# A nanobody against the tape measure chaperone

The nanobody covered a largely helical face of the tape measure chaperone, rich in aromatic and methionine side chains and bordered by a short loop.

Target sequence: MAKFKIRIGGELPSFKLPVTFTCPDGKDATINMTVKHHSTDEMKEFYESEEKAPKGNVDFIRFMAEGWDLDEEFTDENISWLCSHYPSFVMALPQTYMAALAGHRAKV

Starting nanobody: QVQLQESGGGLVQPGGSLRLSCAASGDIRSFFIMGWYRQSPGKQRELVATINGRGAKNHVYSVKGRFTISRENAKNAWYLQMNSLKPEDTGVYYCHALTFSAPNSWGQGTQVTVSS

Predicted structure:
């Protein structure tokens, strides 16, 4: 695997992120997300901007992610369905994402 | 370091209501997402509801229509309004939040007991 090379001022590539969460039946599931590499400033802008219109689950997921390995397409409708039926995913994605951005990924 | 403190638990009859509060020592606008969890006797801690920094709410199936998560920026707090309480809702309730700069934060928990 080629070593990642830091380039000041360059665009950072999206990366794969396995997100594991507990389903209603008590078993774990994993979705391999394709997530965006946000800077700390971009993270702050998302949550410090004035809230002038309702923001839903789709905006939240799309802020972090641009794809997944599910058979279904990565669409607003399918994202909304996933969030409404698997609330544990809605918590697991940001937990895993924030750890990845901070370099605190779990080993194993 | 952000500290979280739950309050509002207690003993209530079936069908009753409680409102839990989670007060934060830091500005709650800096949180990415917050969740309420509960732990019933002999069971593992389970997610109950989430609210993200932009106000999107999610509730697990067992509490939909009965519980409502919310936030109030002016009071720097999150809430869990619990209506139509059942004995199976008995447990210790925890708030849990993610920040941009700190590890996961947990409160100490507040006991909710639903019994006649």
């Amino acid at each position: 695997m080629a070593k990642f090379k830091i380039r000041i001022g360059g665009e950072l590539p999206s990366f794969k992120l396995p997100v594991t969460f507990t389903c209603p039946d008590g078993k774990d599931a994993t979705i391999n997300m394709t997530v965006k590499h946000h800077s700390t400033d971009e993270m702050k802008e998302f949550y410090e901007s004035e809230e002038k219109a309702p923001k839903g689950n789709v905006d939240f997921i799309r802020f972090m992610a641009e794809g997944w390995d599910l058979d279904e397409e990565f669409t607003d409708e399918n994202i909304s369905w996933l969030c409404s039926h698997y609330p544990s995913f809605v918590m697991a994605l940001p937990q895993t994402y924030m750890a990845a951005l901070a370099g605190h990924r779990a080993k194993v | 370091q952000v500290q979280l403190q739950e309050s509002g638990g207690g003993l209530v009859q079936p069908g009753g209501s409680l409102r839990l509060s989670c007060a934060a020592s830091g500005d709650i606008r800096s949180f990415f997402i917050m969740g309420w969890y509960r732990q019933s006797p002999g069971k593992q801690r389970e997610l109950v509801a989430t609210i993200n920094g932009r106000g999107a709410k999610n509730h697990v199936y067992s509490v939909k229509g009965r519980f409502t998560i919310s936030r109030e920026n002016a009071k720097n707090a999150w809430y869990l309004q619990m209506n139509s309480l059942k004995p199976e809702d008995t447990g210790v309730y925890y708030c849990h939040a993610l920040t941009f700069s700190a590890p996961n934060s947990w409160g100490q928990g507040t006991q909710v007991t639903v019994s006649s």

Numbering runs sequentially along each chain, not by an antibody convention. All structures and binding verdicts here came from computation, not experiment. Each mutant was compared with the template, the best design up to that point, which began as the starting nanobody.

## Isoleucine 33 to leucine

Binder Ile33, in CDR1, rested against target Phe60, Val90, Met91 and Pro94. Leucine was predicted to weaken binding greatly. It reached only Phe60 and Met91, and binder Lys64 lost its hydrogen bond to the target's Ser84 backbone. The two side chains are isomers, so the position of the branch probably mattered.

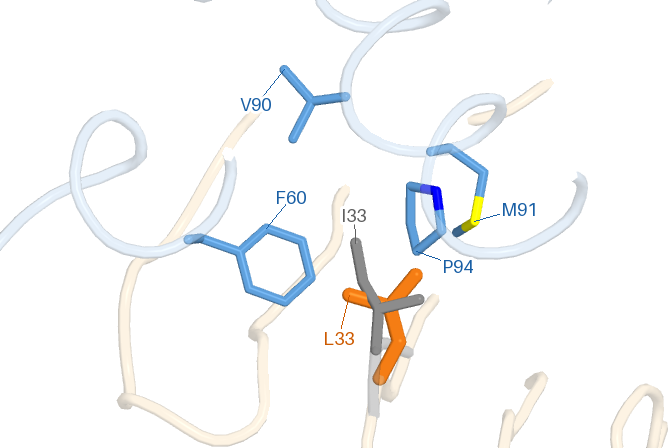
Isoleucine 33 to leucine beside target Phe60, Val90, Met91 and Pro94, with the old side chain gray, the new one orange and target residues blue. Only one of the repeated predictions is pictured each time, with dashes for its possible hydrogen bonds; the text follows the consensus of the predictions, so the two can differ.

## Threonine 50 to valine, leucine 98 to aspartate, asparagine 104 to serine

Binder Thr50 touched target Met91, binder Leu98 lay on target Pro94 and Gln95, and binder Asn104 grazed Gln95. Together the substitutions were predicted to be very harmful. Val50 added contact with target Val90 and Ser104 still grazed Gln95, while Asp98 traded its packing for a hydrogen bond to Gln95. Placing a charge on a nonpolar patch may have been costly, but no substitution was isolated.

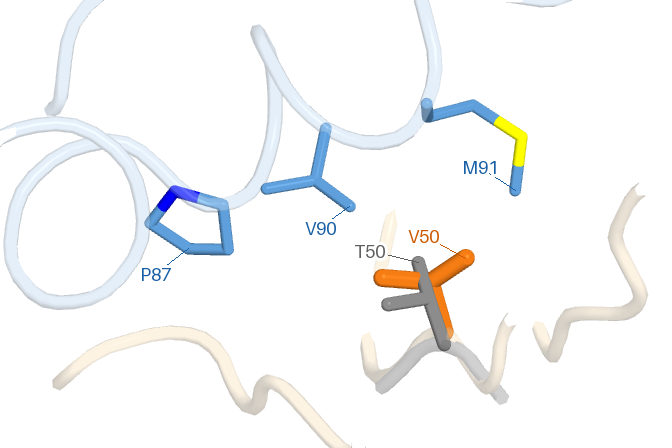
Threonine 50 to valine, with target Pro87, Val90 and Met91.

## Asparagine 52 to tyrosine

In CDR2, binder Asn52 leaned on target Phe60. The tyrosine mutant was predicted to destabilize the complex. Its ring reached target Pro54 as well, but the nanobody shifted. Binder His59 and Asn104 gained hydrogen bonds, while binder Phe32, Ile33 and Ala56 each lost a contact. The ring apparently fitted only at its neighbors' expense.

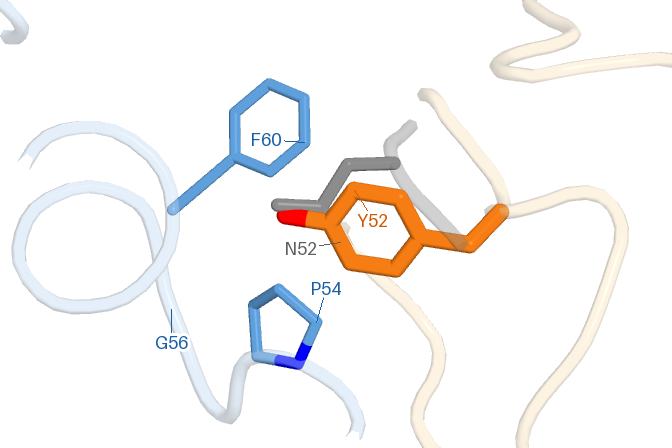
Asparagine 52 to tyrosine, with target Pro54, Gly56 and Phe60.

## Glycine 55 to leucine

Binder Gly55 had no lasting contact with the target. Substituting leucine was predicted to be harmful. It only brushed target Pro54 and Lys55, while binder Ile33 left target Val90 and binder Lys64 lost its bond to target Ser84. Glycine may have allowed a loop shape that larger residues disfavor.

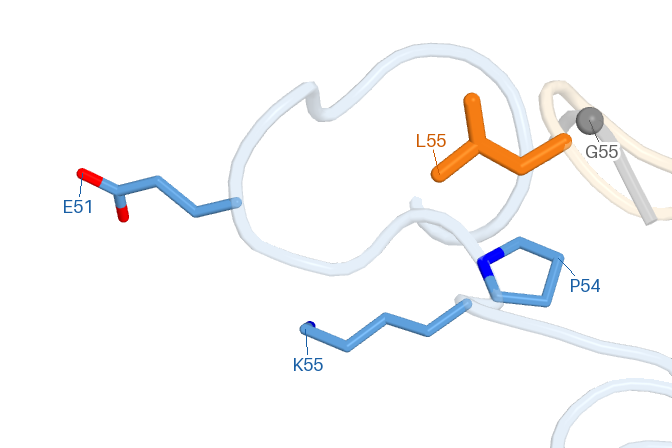
Glycine 55 to leucine, with target Glu51, Pro54 and Lys55.

## Phenylalanine 32 to tyrosine

Binder Phe32, in CDR1, sat among target Met43, Phe46, Tyr47, Phe60, Phe63, Met64, Pro94 and Met98. Tyrosine was predicted to destabilize the complex severely, and no reliable binding position emerged. The only addition was a hydroxyl, which would probably have been stripped of water in this oily pocket without finding a good partner.

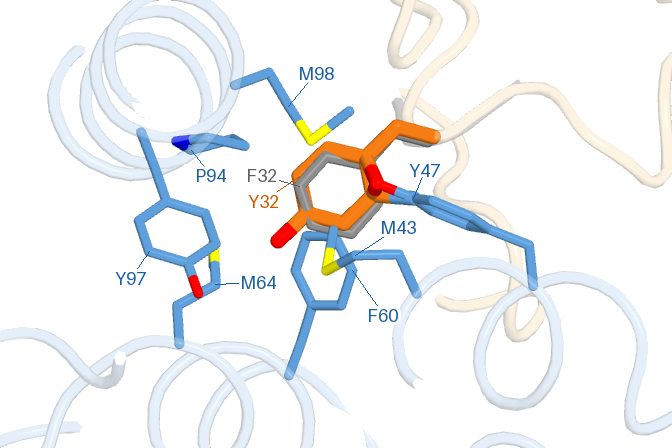
Phenylalanine 32 to tyrosine, with target Met43, Tyr47, Phe60, Met64 and Tyr97.

## Phenylalanine 32 to arginine, glycine 55 to serine, alanine 56 to threonine

Binder Phe32 occupied that pocket, Gly55 had no steady partner, and Ala56 touched the target's Gly56 and Asn57. This mutant was predicted to weaken binding sharply, and its placement was uncertain. Burying arginine's charge was a plausible cause, although the two CDR2 substitutions could have contributed.

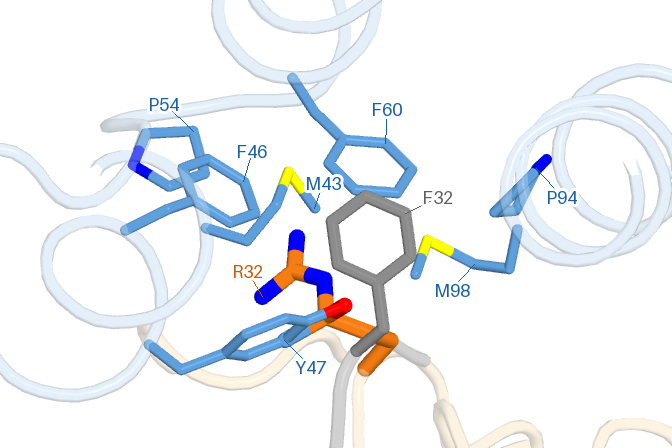
Phenylalanine 32 to arginine, with target Met43, Phe46, Tyr47, Phe60 and Met98.

## Phenylalanine 31 to tyrosine, isoleucine 33 to tyrosine, glycine 53 to aspartate

Binder Phe31 skimmed target Tyr47, binder Ile33 met target Phe60, Val90, Met91 and Pro94, and binder Gly53 made no regular contact. The combination was predicted to be highly harmful and could not be placed with confidence. Tyr33 may have crowded its site, or Asp53 brought charge too near the target's aromatic rings; the effects could not be separated.

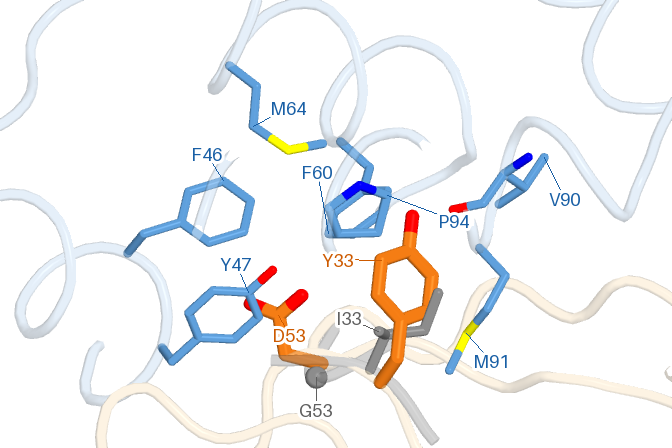
Isoleucine 33 to tyrosine and glycine 53 to aspartate, overlaid on the template's pose, near target Phe46, Tyr47, Phe60 and Met91.

## Asparagine 52 to phenylalanine

Binder Asn52, the neighbor of target Phe60, was again substituted. Phenylalanine was predicted to destabilize the complex greatly, leaving no dependable arrangement of the chains. Both aromatic substitutions thus suggested limited room here, though the contacts did not explain why tyrosine cost less.

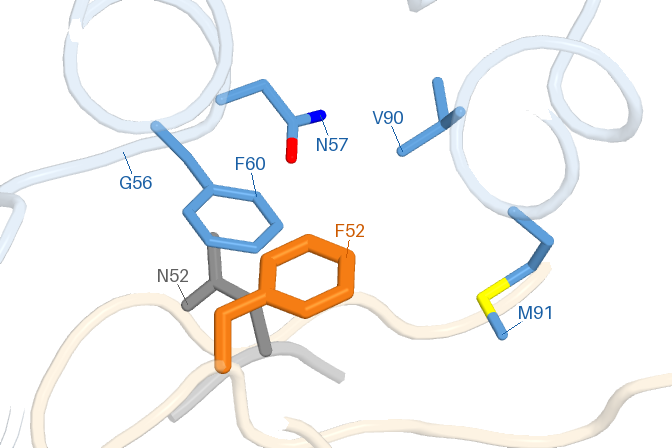
Asparagine 52 to phenylalanine, with target Gly56, Asn57, Phe60, Val90 and Met91.

## Leucine 98 to methionine

In CDR3, binder Leu98 covered target Pro94 and Gln95. Methionine was predicted to weaken binding. It kept both contacts and reached the target's Met98, but binder Ile33 and Leu47 parted from target Val90 and Pro87, respectively. The longer side chain may have unsettled the packing elsewhere.

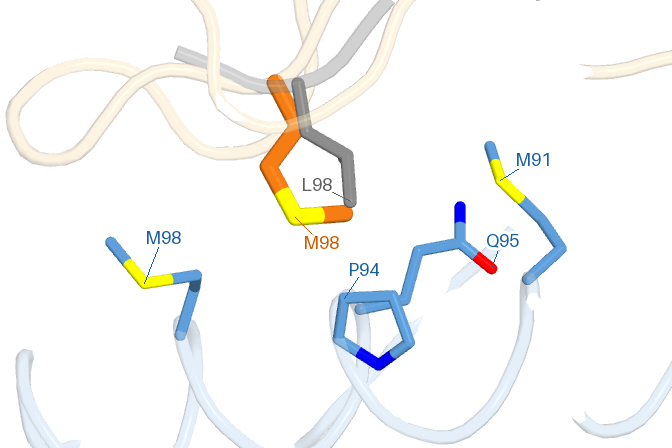
Leucine 98 to methionine, with target Met91, Pro94, Gln95 and Met98.

## Glycine 53 to isoleucine

Binder Gly53, in CDR2, lacked both a side chain and a steady target contact. Isoleucine was predicted to strengthen binding, and this mutant became the template. Ile53 nestled against target Phe46, Tyr47 and Phe60, probably covering aromatic surface that glycine had left unused.

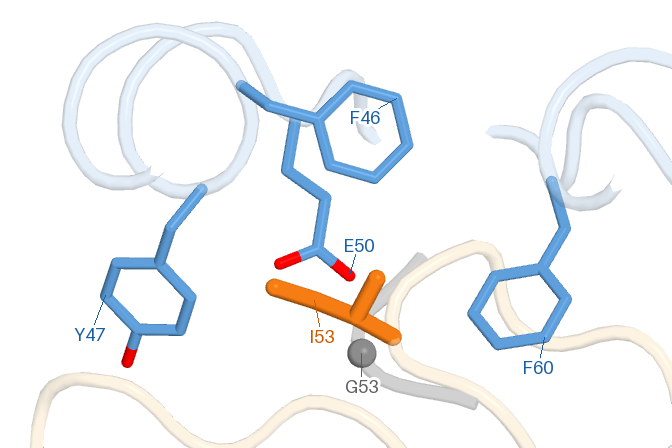
Glycine 53 to isoleucine, with target Phe46, Tyr47, Glu50 and Phe60.

## Arginine 54 to glycine

In the new template, binder Arg54 lay against target Phe46 and formed a salt bridge with target Asp59. Glycine was predicted to be helpful and was carried forward. Gly54 only brushed target Pro54 and Lys55, but binder Ile53 gained contact with Pro54. An exposed salt bridge is often worth little, and removing arginine may have let the loop settle while easing repulsion from target Lys55.

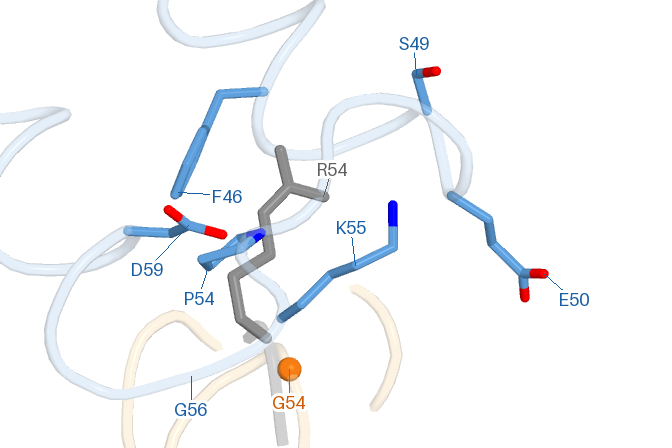
Arginine 54 to glycine, with target Phe46, Pro54, Lys55 and Asp59.

## Asparagine 58 to threonine

Binder Asn58 hydrogen-bonded to target Asn57 and touched target Pro87. Threonine was predicted to be harmless but no better, so the template stayed. Thr58 lay on target Pro87 and Val90, and the backbone of binder Lys57 now bonded to target Asn57. Gains and losses apparently balanced.

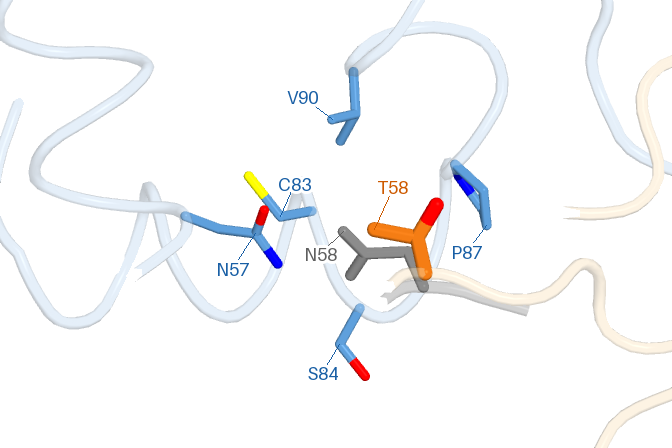
Asparagine 58 to threonine, with target Asn57, Pro87 and Val90.

## Serine 101 to aspartate

Binder Ser101, in CDR3, made no consistent contact with the target. Aspartate was predicted to leave binding essentially unchanged and was not kept. It found no partner either, so its charge presumably remained in water.

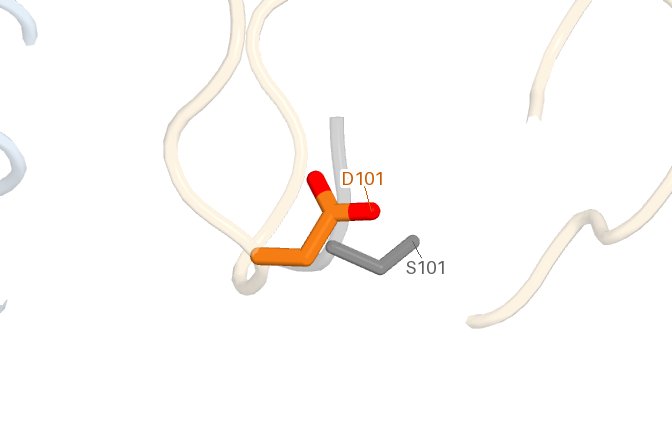
Serine 101 to aspartate, with no target residue near enough to be drawn.

## Phenylalanine 32 to tryptophan

In this template, binder Phe32 held steady contact only with target Phe46 and Met98. Tryptophan was predicted to be neutral, and phenylalanine remained. Trp32 additionally touched target Met43, Tyr47, Phe60, Phe63, Met64 and Pro94, yet gained no advantage. The pocket seemed able to take a larger ring, which pointed to the hydroxyl rather than size as tyrosine's problem, although that test used an earlier template.

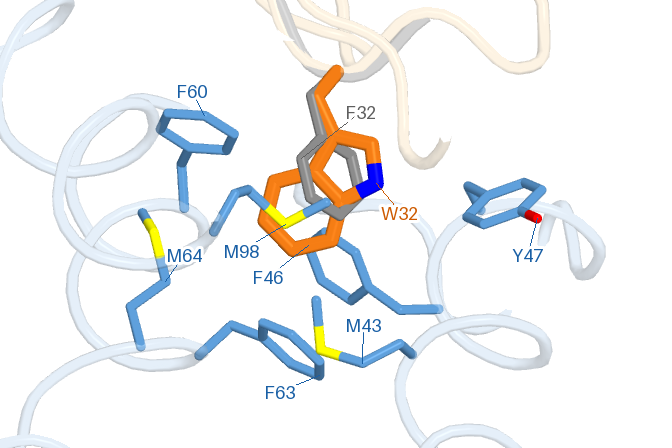
Phenylalanine 32 to tryptophan, with target Met43, Phe46, Tyr47, Phe60, Phe63, Met64 and Met98.

## Phenylalanine 32 to leucine, glycine 35 to aspartate, asparagine 58 to proline

Binder Phe32 touched target Phe46 and Met98, binder Gly35 grazed target Met91, and binder Asn58 engaged target Asn57 and Pro87. The set was predicted to weaken binding drastically and yielded no trustworthy model. Leucine might have underfilled the pocket, aspartate buried a charge, or proline distorted the backbone; none could be singled out.

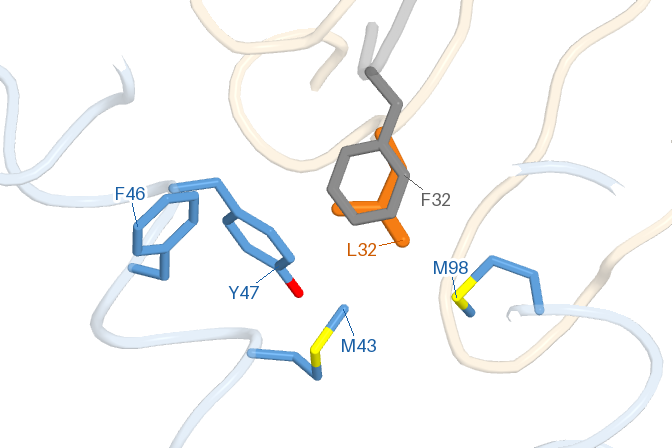
Phenylalanine 32 to leucine, with target Met43, Phe46, Tyr47 and Met98.

## Alanine 56 to glycine, asparagine 58 to threonine, alanine 102 to serine

Binder Ala56 met the target's Gly56 and Asn57, binder Asn58 engaged target Asn57 and Pro87, and binder Ala102 had no steady partner. The three substitutions were predicted to stabilize the complex, and all entered the template.

Binder Gly56 only skimmed the target loop, Thr58 covered target Pro87 and Val90, and Ser102 stayed free. New hydrogen bonds joined binder Asn52 and the binder's Lys57 backbone to target Asn57, and linked the backbones of binder Gly54 and target Gly56. Thr58 alone had been neutral, so the gain seemingly needed another substitution. Glycine may have let the two loops fit more closely, but it was not tested separately.

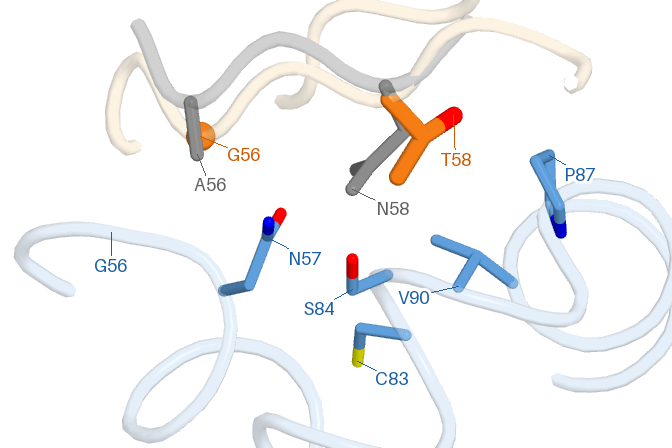
Asparagine 58 to threonine and alanine 56 to glycine, with target Gly56, Asn57, Pro87 and Val90.

## Serine 30 to isoleucine

Binder Ser30, in CDR1, rested on target Tyr47. Isoleucine was predicted to be harmless, without benefit, and was not adopted. It touched only the same tyrosine, suggesting an edge position with little more surface to cover.

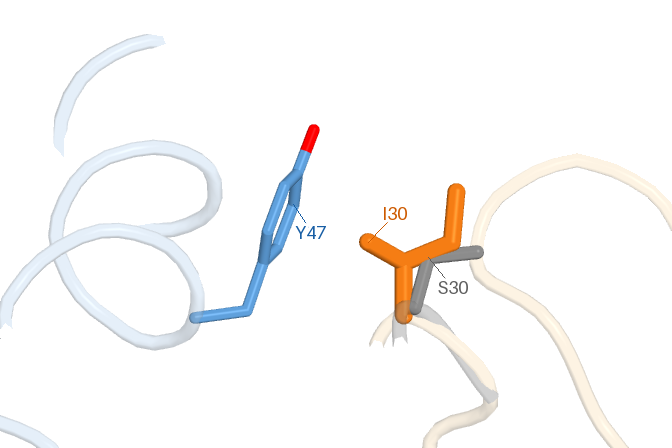
Serine 30 to isoleucine, with target Tyr47.

## Leucine 98 to valine

Binder Leu98 still lay across target Pro94 and Gln95. Valine was predicted to make little difference to binding, so leucine stayed. Val98 exchanged Pro94 for the target's Met98, and binder His96 gained a hydrogen bond to Gln95. The site appeared to accept compact, branched side chains more readily than the longer methionine.

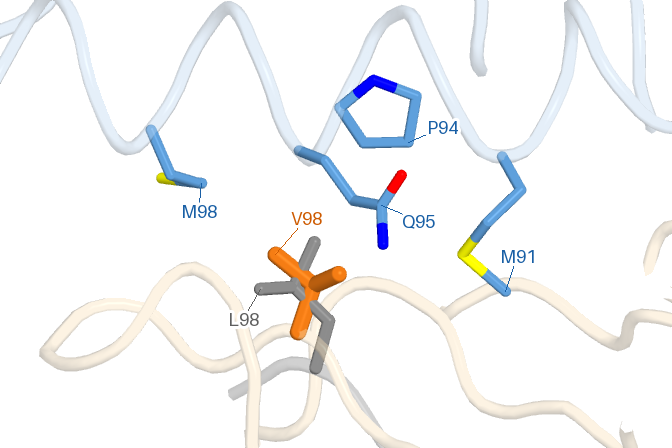
Leucine 98 to valine, with target Met91, Pro94, Gln95 and Met98.

## The resulting design

The best design carried glycine 53 to isoleucine, arginine 54 to glycine, alanine 56 to glycine, asparagine 58 to threonine and alanine 102 to serine. It was predicted to bind far more strongly than the starting nanobody, with a confidently modelled interface.

Final sequence: QVQLQESGGGLVQPGGSLRLSCAASGDIRSFFIMGWYRQSPGKQRELVATINIGGGKTHVYSVKGRFTISRENAKNAWYLQMNSLKPEDTGVYYCHALTFSSPNSWGQGTQVTVSS

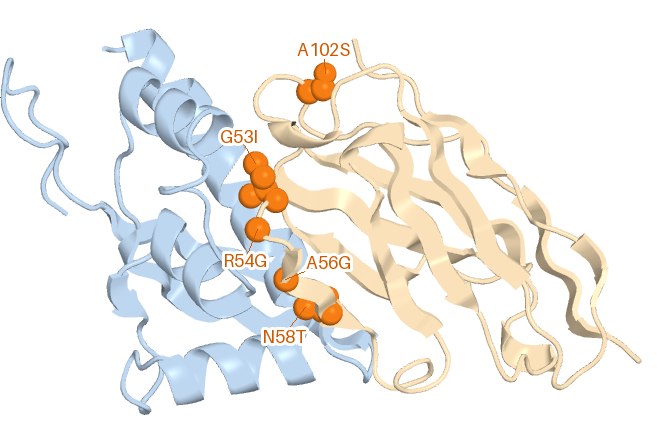
The whole final complex, with the target pale blue, the binder pale orange and side chains that differ from the start as orange spheres.

## What the target wants from a binder

The predictions favored a nonpolar core: phenylalanine or tryptophan at binder position 32, in the pocket lined by target Phe46, Phe60, Phe63, Met64 and Met98; isoleucine at 33, over target Val90, Met91 and Pro94; and isoleucine at 53, against target Phe46, Pro54 and Phe60. Leucine or valine suited binder position 98. Binder Phe100, Leu47 and Val60 added packing and Lys64 bonded to target Ser84, but these were never varied.

Beside the target's loop, the predictions favored small CDR2 residues able to form side-chain or backbone hydrogen bonds: Asn52, glycines at 54 and 55 and, as part of a combination, Gly56 with Thr58. Binder positions 30 and 101 tolerated the substitutions tried.

The models argued against a hydroxyl on the ring at binder position 32, leucine at 33 or 55, aromatic rings at 52 and methionine at 98. Charges near the nonpolar core were also suspect, though they were introduced only alongside other substitutions.